Nanobody mutations at the surface of a DUF1508 protein

The starting design is a 115-residue nanobody whose three binding loops, the CDRs, rest on strands and neighboring loops of a DUF1508 domain-containing protein from Bacteroidota.

Starting binder: QLQLVESGGGLVQAGGSMRLSCAASRNYGVFFDGWHRQAPGKQRELVAKIFVDGTYYADSVKGRFTISRDNTKNTVYLQMNSLKVEDTAVYYCAAHDALDEDDYWGQGTQVTVSS

Target: MAKFVISKRTNGEFQFSLKDDSGKILLGSEGYTTHAAVKNGVESVKKNALIEAHIEKKESSNGKFFFNVKASNGQVVATSHLHDTDAHRAEIIEAIKEAEHAPVEDETV

Structure prediction before any mutation:
């Protein structure tokens, strides 16, 4: 089962990722200024991953497939790893709907 | 590898304006870490950055500089108005690669403000 990991970058900013059981990054985030903001970011992904209109499907500049999870205001709150096919991307889009209940491992506390 | 290319620097008279651009080499997994600068004999400092939860400006540039981004061009901009001699520095853009969790820097662009 995938889990969210909250961590601190070397520059002091907070970030989160959604990782699978092997530790592969499924979704990565931008930097956040506060611990409270990054926790809100995780909750935003849990909520918005369930909303198909908030999943922005894109082709990468190198010809692969990825997606962004967007908040209702249009901001990208998380970006996916690259997938070799549209079908693999679709599988991960479905799988991340389970992230609503994913555990959160906070490495900053 | 993610590459960042700054442009727009040069020589400008005090009181003038200049716009810097930083273009990323790809459209995926890139989060810009804003604009930084290093004046001669000084440490590199963060000048401006867009966060998910707000926008940061160094006190020395508030009201004069504006950061913006264009996600369709994978580019971040720094509009610099009312330039002062003290703004003379090499300006760098930085970005975080969310897929390898590492940071990348551009080569820098020189901004020189003459009195």

CDR1 reaches from target Glu30 to Phe66, CDR2 lies by target Glu13, Glu30 and Thr33, and CDR3 meets target Gln15, Ile25 and His81. Numbering runs sequentially along each chain, not by an antibody scheme. All structures and outcomes here are computed predictions, not measurements. Each variant is made from, and compared with, the incumbent, the best design so far. Mutations are always in the binder.

1. Binder Asn27 hydrogen-bonds to the backbone of target Glu59 and Ser61, while binder Phe31 rests on target Ser29, Glu30 and Thr79. Is the Asn27Phe/Phe31Gly variant predicted to bind more strongly? No, it appears to bind far more weakly. No reliable pose emerges. Removing the ring at 31 may leave a gap, though either mutation could be responsible.

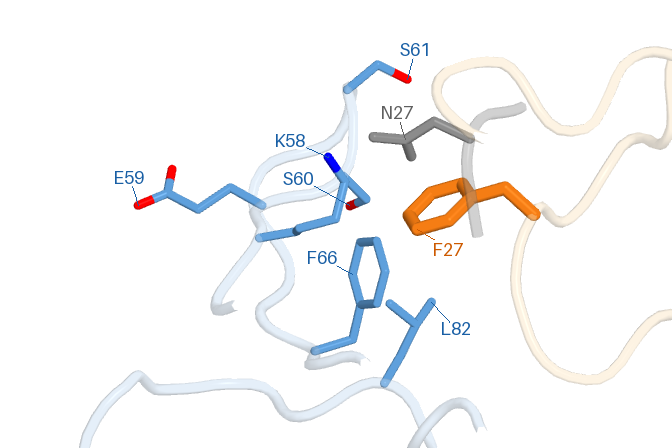
Asn27Phe is shown near target Glu59, Ser60, Ser61 and Phe66, with the old side chain gray, the new one orange and target residues blue. Dashes in these pictures mark polar contacts in a single prediction; only those that persist from model to model count as bonds in the text.

2. Binder Val52 touches target Glu30 and makes a backbone hydrogen bond to target Gln75; binder Asp103 only grazes target Thr10. Does Val52Leu/Asp103Arg hurt or help predicted binding? It hurts greatly. The binder cannot be placed with confidence, so crowding by leucine and the charge reversal both remain possible causes.

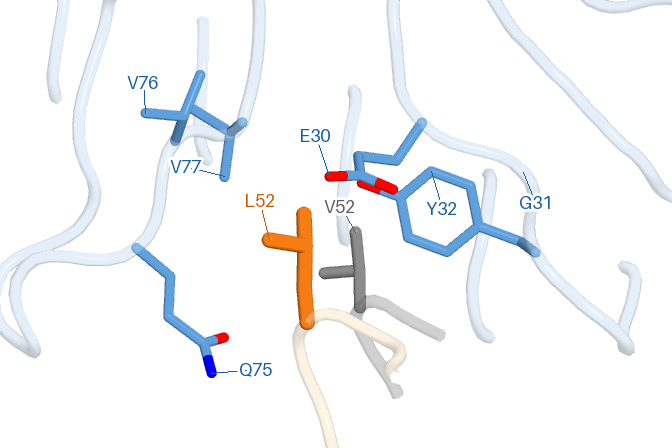
Val52Leu is shown with target Glu30, Gly31, Tyr32 and Gln75.

3. Binder Asp33 forms a salt bridge with target Arg9, close to the like charge of target Glu13; binder Asp53 has no steady partner. What is the expected outcome of Asp33Ser/Asp53Gly? Probably much diminished binding. There is no dependable pose to inspect, but serine cannot form the salt bridge, and glycine may loosen CDR2.

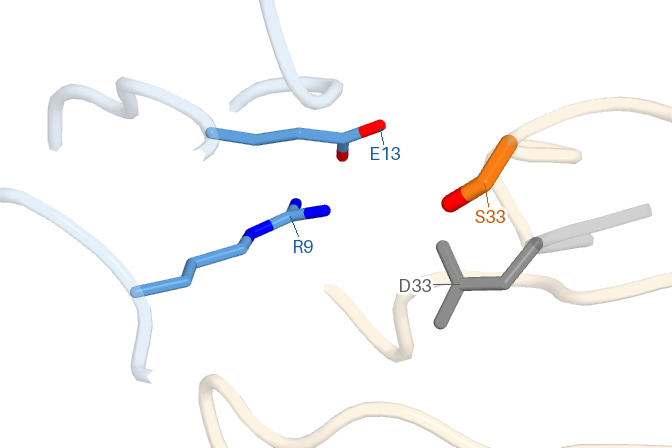
Asp33Ser is shown with target Arg9 and Glu13.

4. Binder Val52 lies against target Glu30, and binder His96 touches target Arg9 and hydrogen-bonds to target Gln15. Is Val52Ala/His96Tyr expected to hold the target as well as before? Yes, and even better, making it the incumbent. Ala52 touches target Glu30 and Tyr32, and its backbone hydrogen-bonds to target Glu30, Gly31 and Gln75. Tyr96 keeps histidine's partners, and binder Asp53 gains target Tyr32. The smaller alanine plausibly lets the backbones approach, although tyrosine may contribute too.

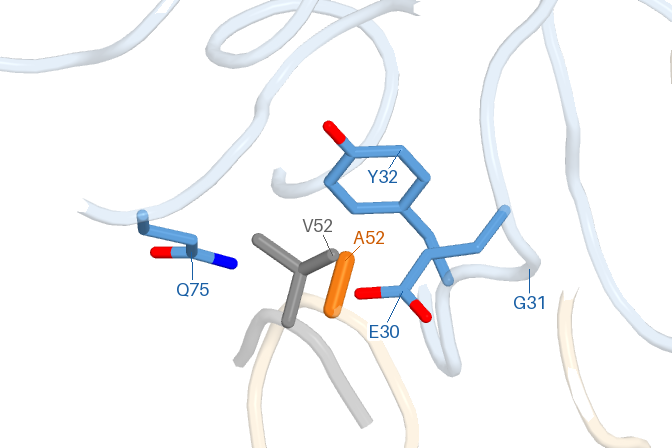
Val52Ala is shown with target Glu30, Gly31, Tyr32 and Gln75.

5. Binder Phe31 covers target Ser29, Glu30 and Thr79, and binder Phe51 covers target Glu13, Tyr32 and Thr33. Is Phe31Gln/Phe51His predicted to bind more strongly? No, it appears far weaker. No convincing complex results, perhaps because two broad nonpolar surfaces give way to polar groups that are costlier to bury.

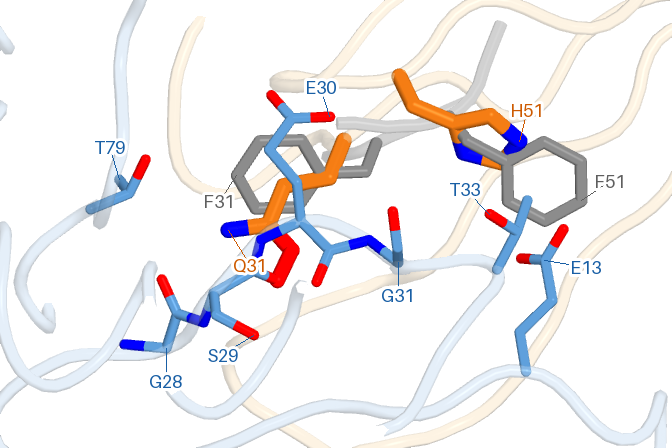
Phe31Gln/Phe51His is shown with target Glu13, Ser29, Glu30, Thr33 and Thr79.

6. Binder Gly29 just brushes target Thr79, and binder Ala98 sits on target Gly28. Does Gly29Pro/Ala98Pro hurt or help modelled binding? It helps, and both prolines are carried forward. Pro29 nestles against target Phe66, Thr79 and Leu82, while Pro98 meets target Gly28 and Thr79. Binder Phe31 and Leu99 also extend their contacts. Added packing and stiffer loops probably outweigh binder Asn27 losing target Ser60 and Ser61.

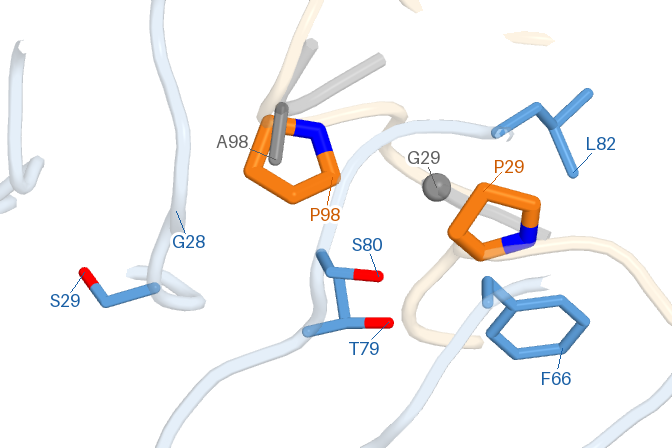
Gly29Pro/Ala98Pro is shown with target Gly28, Phe66, Thr79 and Leu82.

7. Binder Asp53 now touches target Tyr32, Thr33 and Ala37, hydrogen-bonding to the threonine's backbone and side chain. Binder Leu99 contacts target Ile25, Ser80 and His81. What is the expected outcome of Asp53Asn/Leu99Tyr? Probably a large loss of binding. Asn53 keeps the hydrogen bonds but packs less on target Thr33, and Tyr99 loses target Ser80. These modest changes explain little, though a neutral amide may accept hydrogen bonds more weakly than a carboxylate.

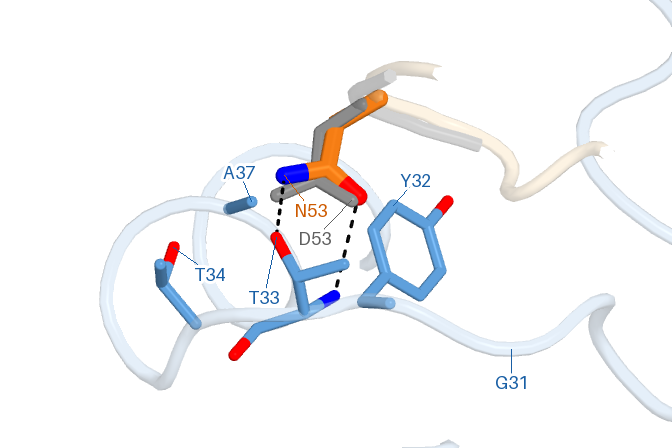
Asp53Asn is shown with target Tyr32, Thr33 and Ala37.

8. Binder Val30 and Phe32 make no steady contact with the target. Is Val30Ile/Phe32Leu predicted to hold on as well as before? Yes, and better still, so it becomes the incumbent. Neither new residue steadily touches the target, but binder Glu101 picks up target Ile25. The benefit may be indirect, through the shape of the loops; the contacts do not settle it.

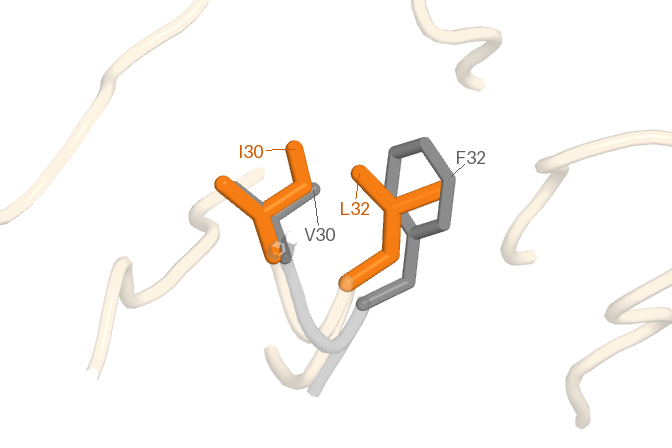
Val30Ile/Phe32Leu is shown with no target residue close enough to draw.

9. Binder Asn27 lies against target Lys58 and Phe66 and hydrogen-bonds to the target Glu59 backbone. Binder Phe31 spans target Ser29, Glu30, Val76 and Thr79. Is Asn27Tyr/Phe31Ile predicted to bind more strongly? No, much more weakly. Tyr27 touches only target Ser60, and Ile31 only target Glu30. A branched side chain seems unable to cover the same surface as the flat ring, though both positions lose contacts.

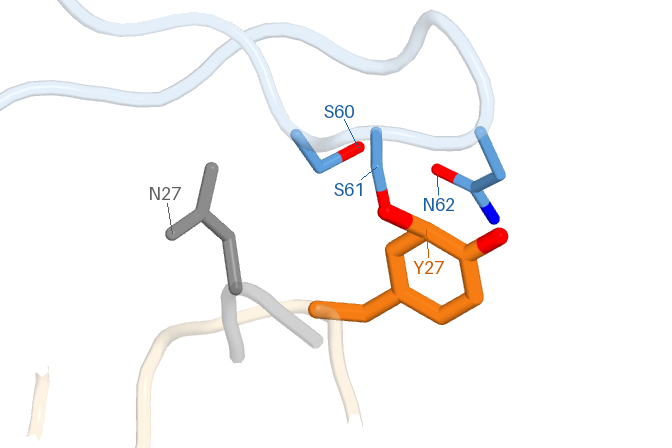
Asn27Tyr is shown near target Ser60, Ser61 and Asn62, with the old binder laid onto the new pose.

10. Binder Phe31 covers that same patch, while binder Asp33 now lacks a steady partner. Does Phe31Lys/Asp33Ile hurt or help predicted binding? It hurts badly. Lys31 forms a salt bridge with target Glu30 and a hydrogen bond with target Thr79 but misses target Val76, and Ile33 finds no lasting contact. The new polar bonds apparently do not repay the lost packing, though the mutation at 33 may also carry a cost.

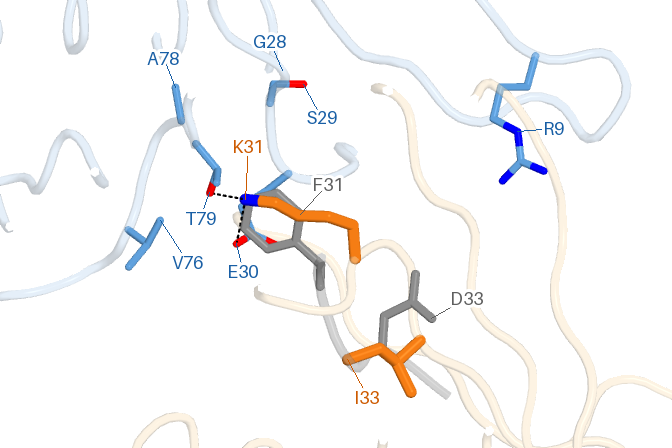
Phe31Lys/Asp33Ile is shown with target Arg9, Glu30, Val76 and Thr79.

11. Binder Asn27 bonds to the target Glu59 backbone, and binder Pro29 fits against target Phe66, Thr79 and Leu82. What is the expected outcome of Asn27His/Pro29Phe? Probably diminished binding. His27 shifts to target Ser61, Phe29 trades target Leu82 for Asn68 and Val76, and binder Phe31 loses target Thr79. The bulkier residues may push CDR1 out of its earlier fit.

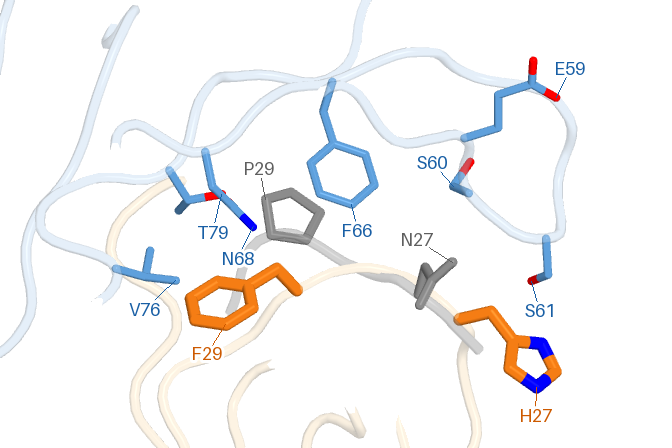
Asn27His/Pro29Phe is shown with target Ser61, Phe66, Asn68, Val76 and Thr79.

12. Binder Phe31 and Pro98 both touch target Thr79, with the proline also on target Gly28. Is Phe31Leu/Pro98Ala expected to hold on as well as before? No, far less well. Leu31 retains only target Glu30 and Val76, and Ala98 merely skims the surface. Binder Pro29 loses target Thr79, and binder Tyr96 its bond to target Gln15, suggesting that these contacts support one another.

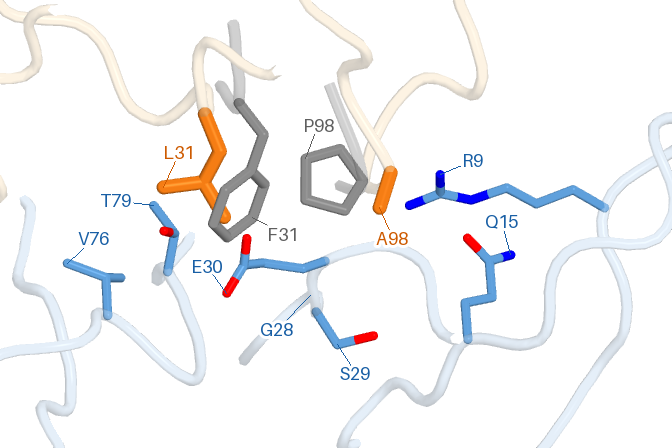
Phe31Leu/Pro98Ala is shown with target Gly28, Glu30, Val76 and Thr79.

13. Binder Ala52 touches target Glu30 and Tyr32 and pairs backbones with target Gly31; binder Leu99 rests on target Ile25, Ser80 and His81. Is Ala52Tyr/Leu99Tyr predicted to bind more strongly? No, it appears far weaker. Tyr52 reaches target Asn40, Ser44 and Ala71, and Tyr99 adds hydrogen bonds to the target backbone. However, the pairing with target Gly31 disappears, and binder Phe51 loses target Glu13, Gly31 and Thr33. The new contacts probably come at the price of displacing CDR2.

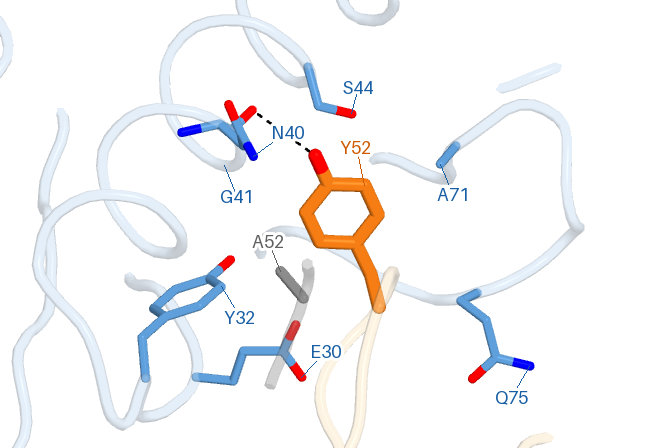
Ala52Tyr is shown near target Glu30, Tyr32, Asn40 and Ser44, with the old binder laid onto the new pose.

14. Binder Asp53 hydrogen-bonds to target Thr33, and binder Leu99 meets target Ile25, Ser80 and His81. Does Asp53Leu/Leu99His hurt or help computed binding? It hurts severely. His99 keeps those neighbors and adds hydrogen bonds, but Leu53 touches only target Asn40, and binder Ala52 loses its bond to target Gly31. Leucine's side chain cannot hydrogen-bond, which may deprive CDR2 of an anchor.

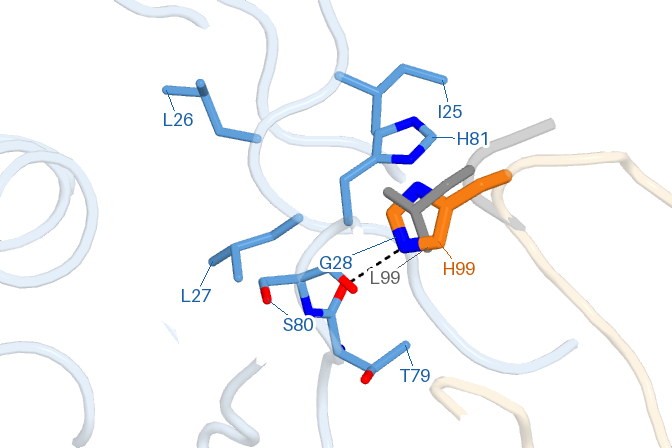
Leu99His is shown with target Ile25, Thr79, Ser80 and His81.

15. Binder Asn27 sits by target Lys58 and Phe66, and binder Asp53 by target Tyr32, Thr33 and Ala37. What is the expected outcome of Asn27Asp/Asp53Phe? Probably greatly diminished binding. Asp27 gains a salt bridge with target Lys58 but loses the bond to target Glu59. Phe53 moves to target Ser44, Ala71 and Val77, while binder Phe51 leaves target Glu13 and Thr33, again suggesting a displaced CDR2.

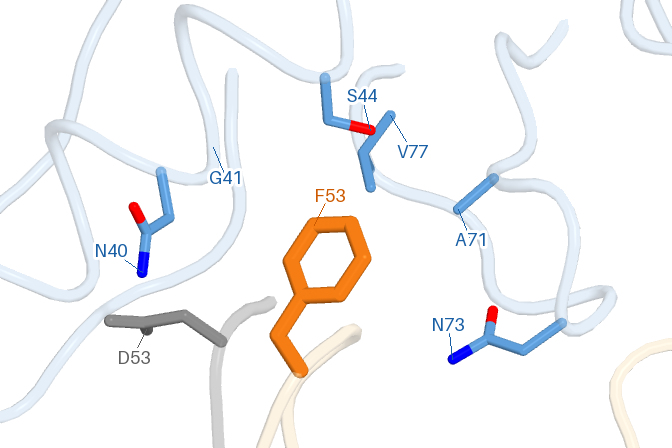
Asp53Phe is shown near target Ser44, Ala71 and Val77, with the old binder laid onto the new pose.

16. Binder Asp53 and Tyr96 hydrogen-bond to target Thr33 and Gln15, respectively. Is Asp53Ile/Tyr96Ile predicted to hold on as well as before? No, much less well. Ile53 touches target Tyr32, Ala37 and Asn40, and Ile96 stays on target Arg9, but the hydrogen bonds are gone. Nonpolar contact alone seems insufficient at one or both positions.

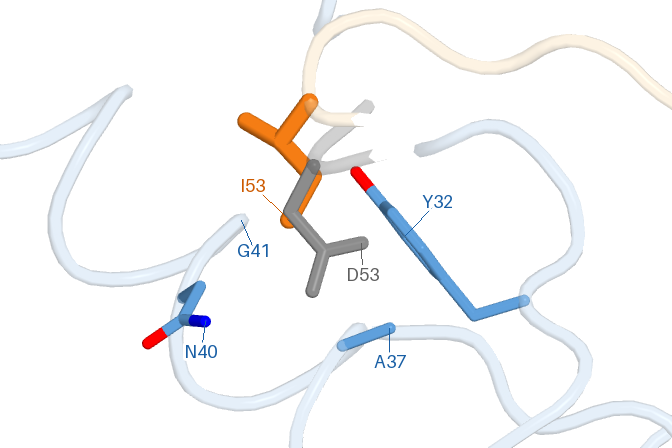
Asp53Ile is shown near target Tyr32, Ala37 and Asn40, with the old binder laid onto the new pose.

17. Binder Phe31 and Ala52 both press against target Glu30. Is Phe31Gln/Ala52Leu predicted to bind more strongly? No, it appears to bind far more weakly. No trustworthy pose emerges, as in the earlier variants containing either mutation. Lost aromatic packing and crowding at 52 are both plausible causes.

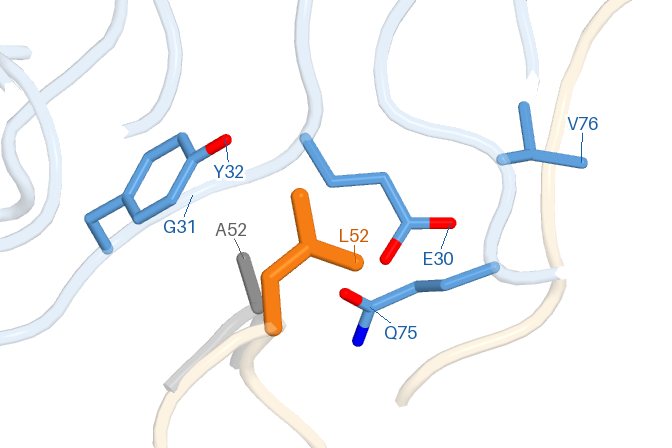
Ala52Leu is shown with target Glu30, Gly31, Tyr32 and Gln75.

18. Binder Asn27 contacts target Lys58, Glu59 and Phe66, and binder Glu101 leans on target Ile25. Does Asn27Phe/Glu101Leu hurt or help predicted binding? Neither; it appears comparable, and the incumbent stays. Phe27 keeps target Lys58 and Phe66 without the backbone hydrogen bond, and Leu101 only grazes target Gln15 and Ile25. This tolerance suggests that Phe31Gly is the main problem in the first variant, although the surrounding sequence differs.

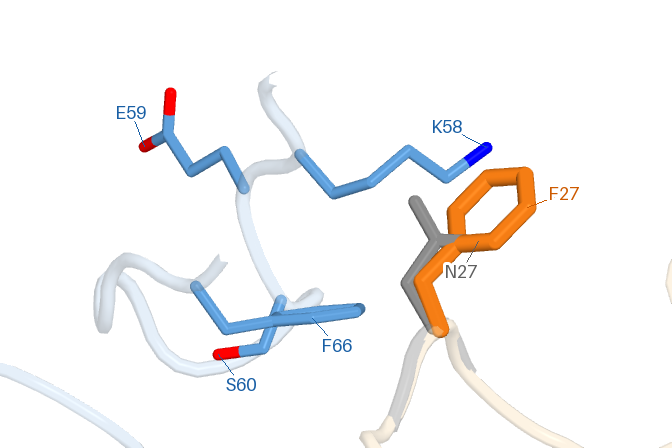
Asn27Phe is shown with target Lys58, Glu59, Ser60 and Phe66.

The best design overall is variant 8, which carries Gly29Pro/Val30Ile/Phe32Leu/Val52Ala/His96Tyr/Ala98Pro. Its interface is modelled with confidence, and it is predicted to bind far better than the starting design.

Final binder: QLQLVESGGGLVQAGGSMRLSCAASRNYPIFLDGWHRQAPGKQRELVAKIFADGTYYADSVKGRFTISRDNTKNTVYLQMNSLKVEDTAVYYCAAYDPLDEDDYWGQGTQVTVSS

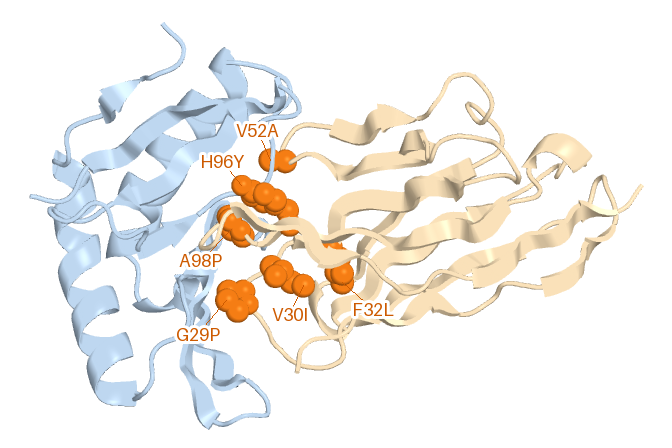
The final complex is shown with the target pale blue, the binder pale orange and the side chains that differ from the start as orange spheres.

Because the mutations come in pairs, the needs of single positions are inferred. In CDR1, the predictions favor phenylalanine at binder position 31, spread over target Ser29, Glu30, Val76 and Thr79, with a compact proline at 29 against target Phe66 and Leu82. Binder Ile30 and Leu32 help as a pair without steady target contact, and position 27 appears to tolerate phenylalanine as well as asparagine.

In CDR2, they favor a close fit along target Glu30 to Thr33: phenylalanine at binder position 51, a small alanine at 52 whose backbone pairs with target Gly31, and aspartate at 53 to accept hydrogen bonds from target Thr33. In CDR3, they favor binder Tyr96 by target Arg9 and Gln15, binder Pro98 on target Gly28 and Thr79, and binder Leu99 against target Ile25 and His81.

The changes to avoid are replacing binder Phe31, adding bulk at 52 and giving up the carboxylate at 53. Variants with rings at 99 also fare poorly, though always alongside a CDR2 mutation. Extra salt bridges or hydrogen bonds bring no predicted gain when the packing around binder Phe31 or the fit of CDR2 is lost.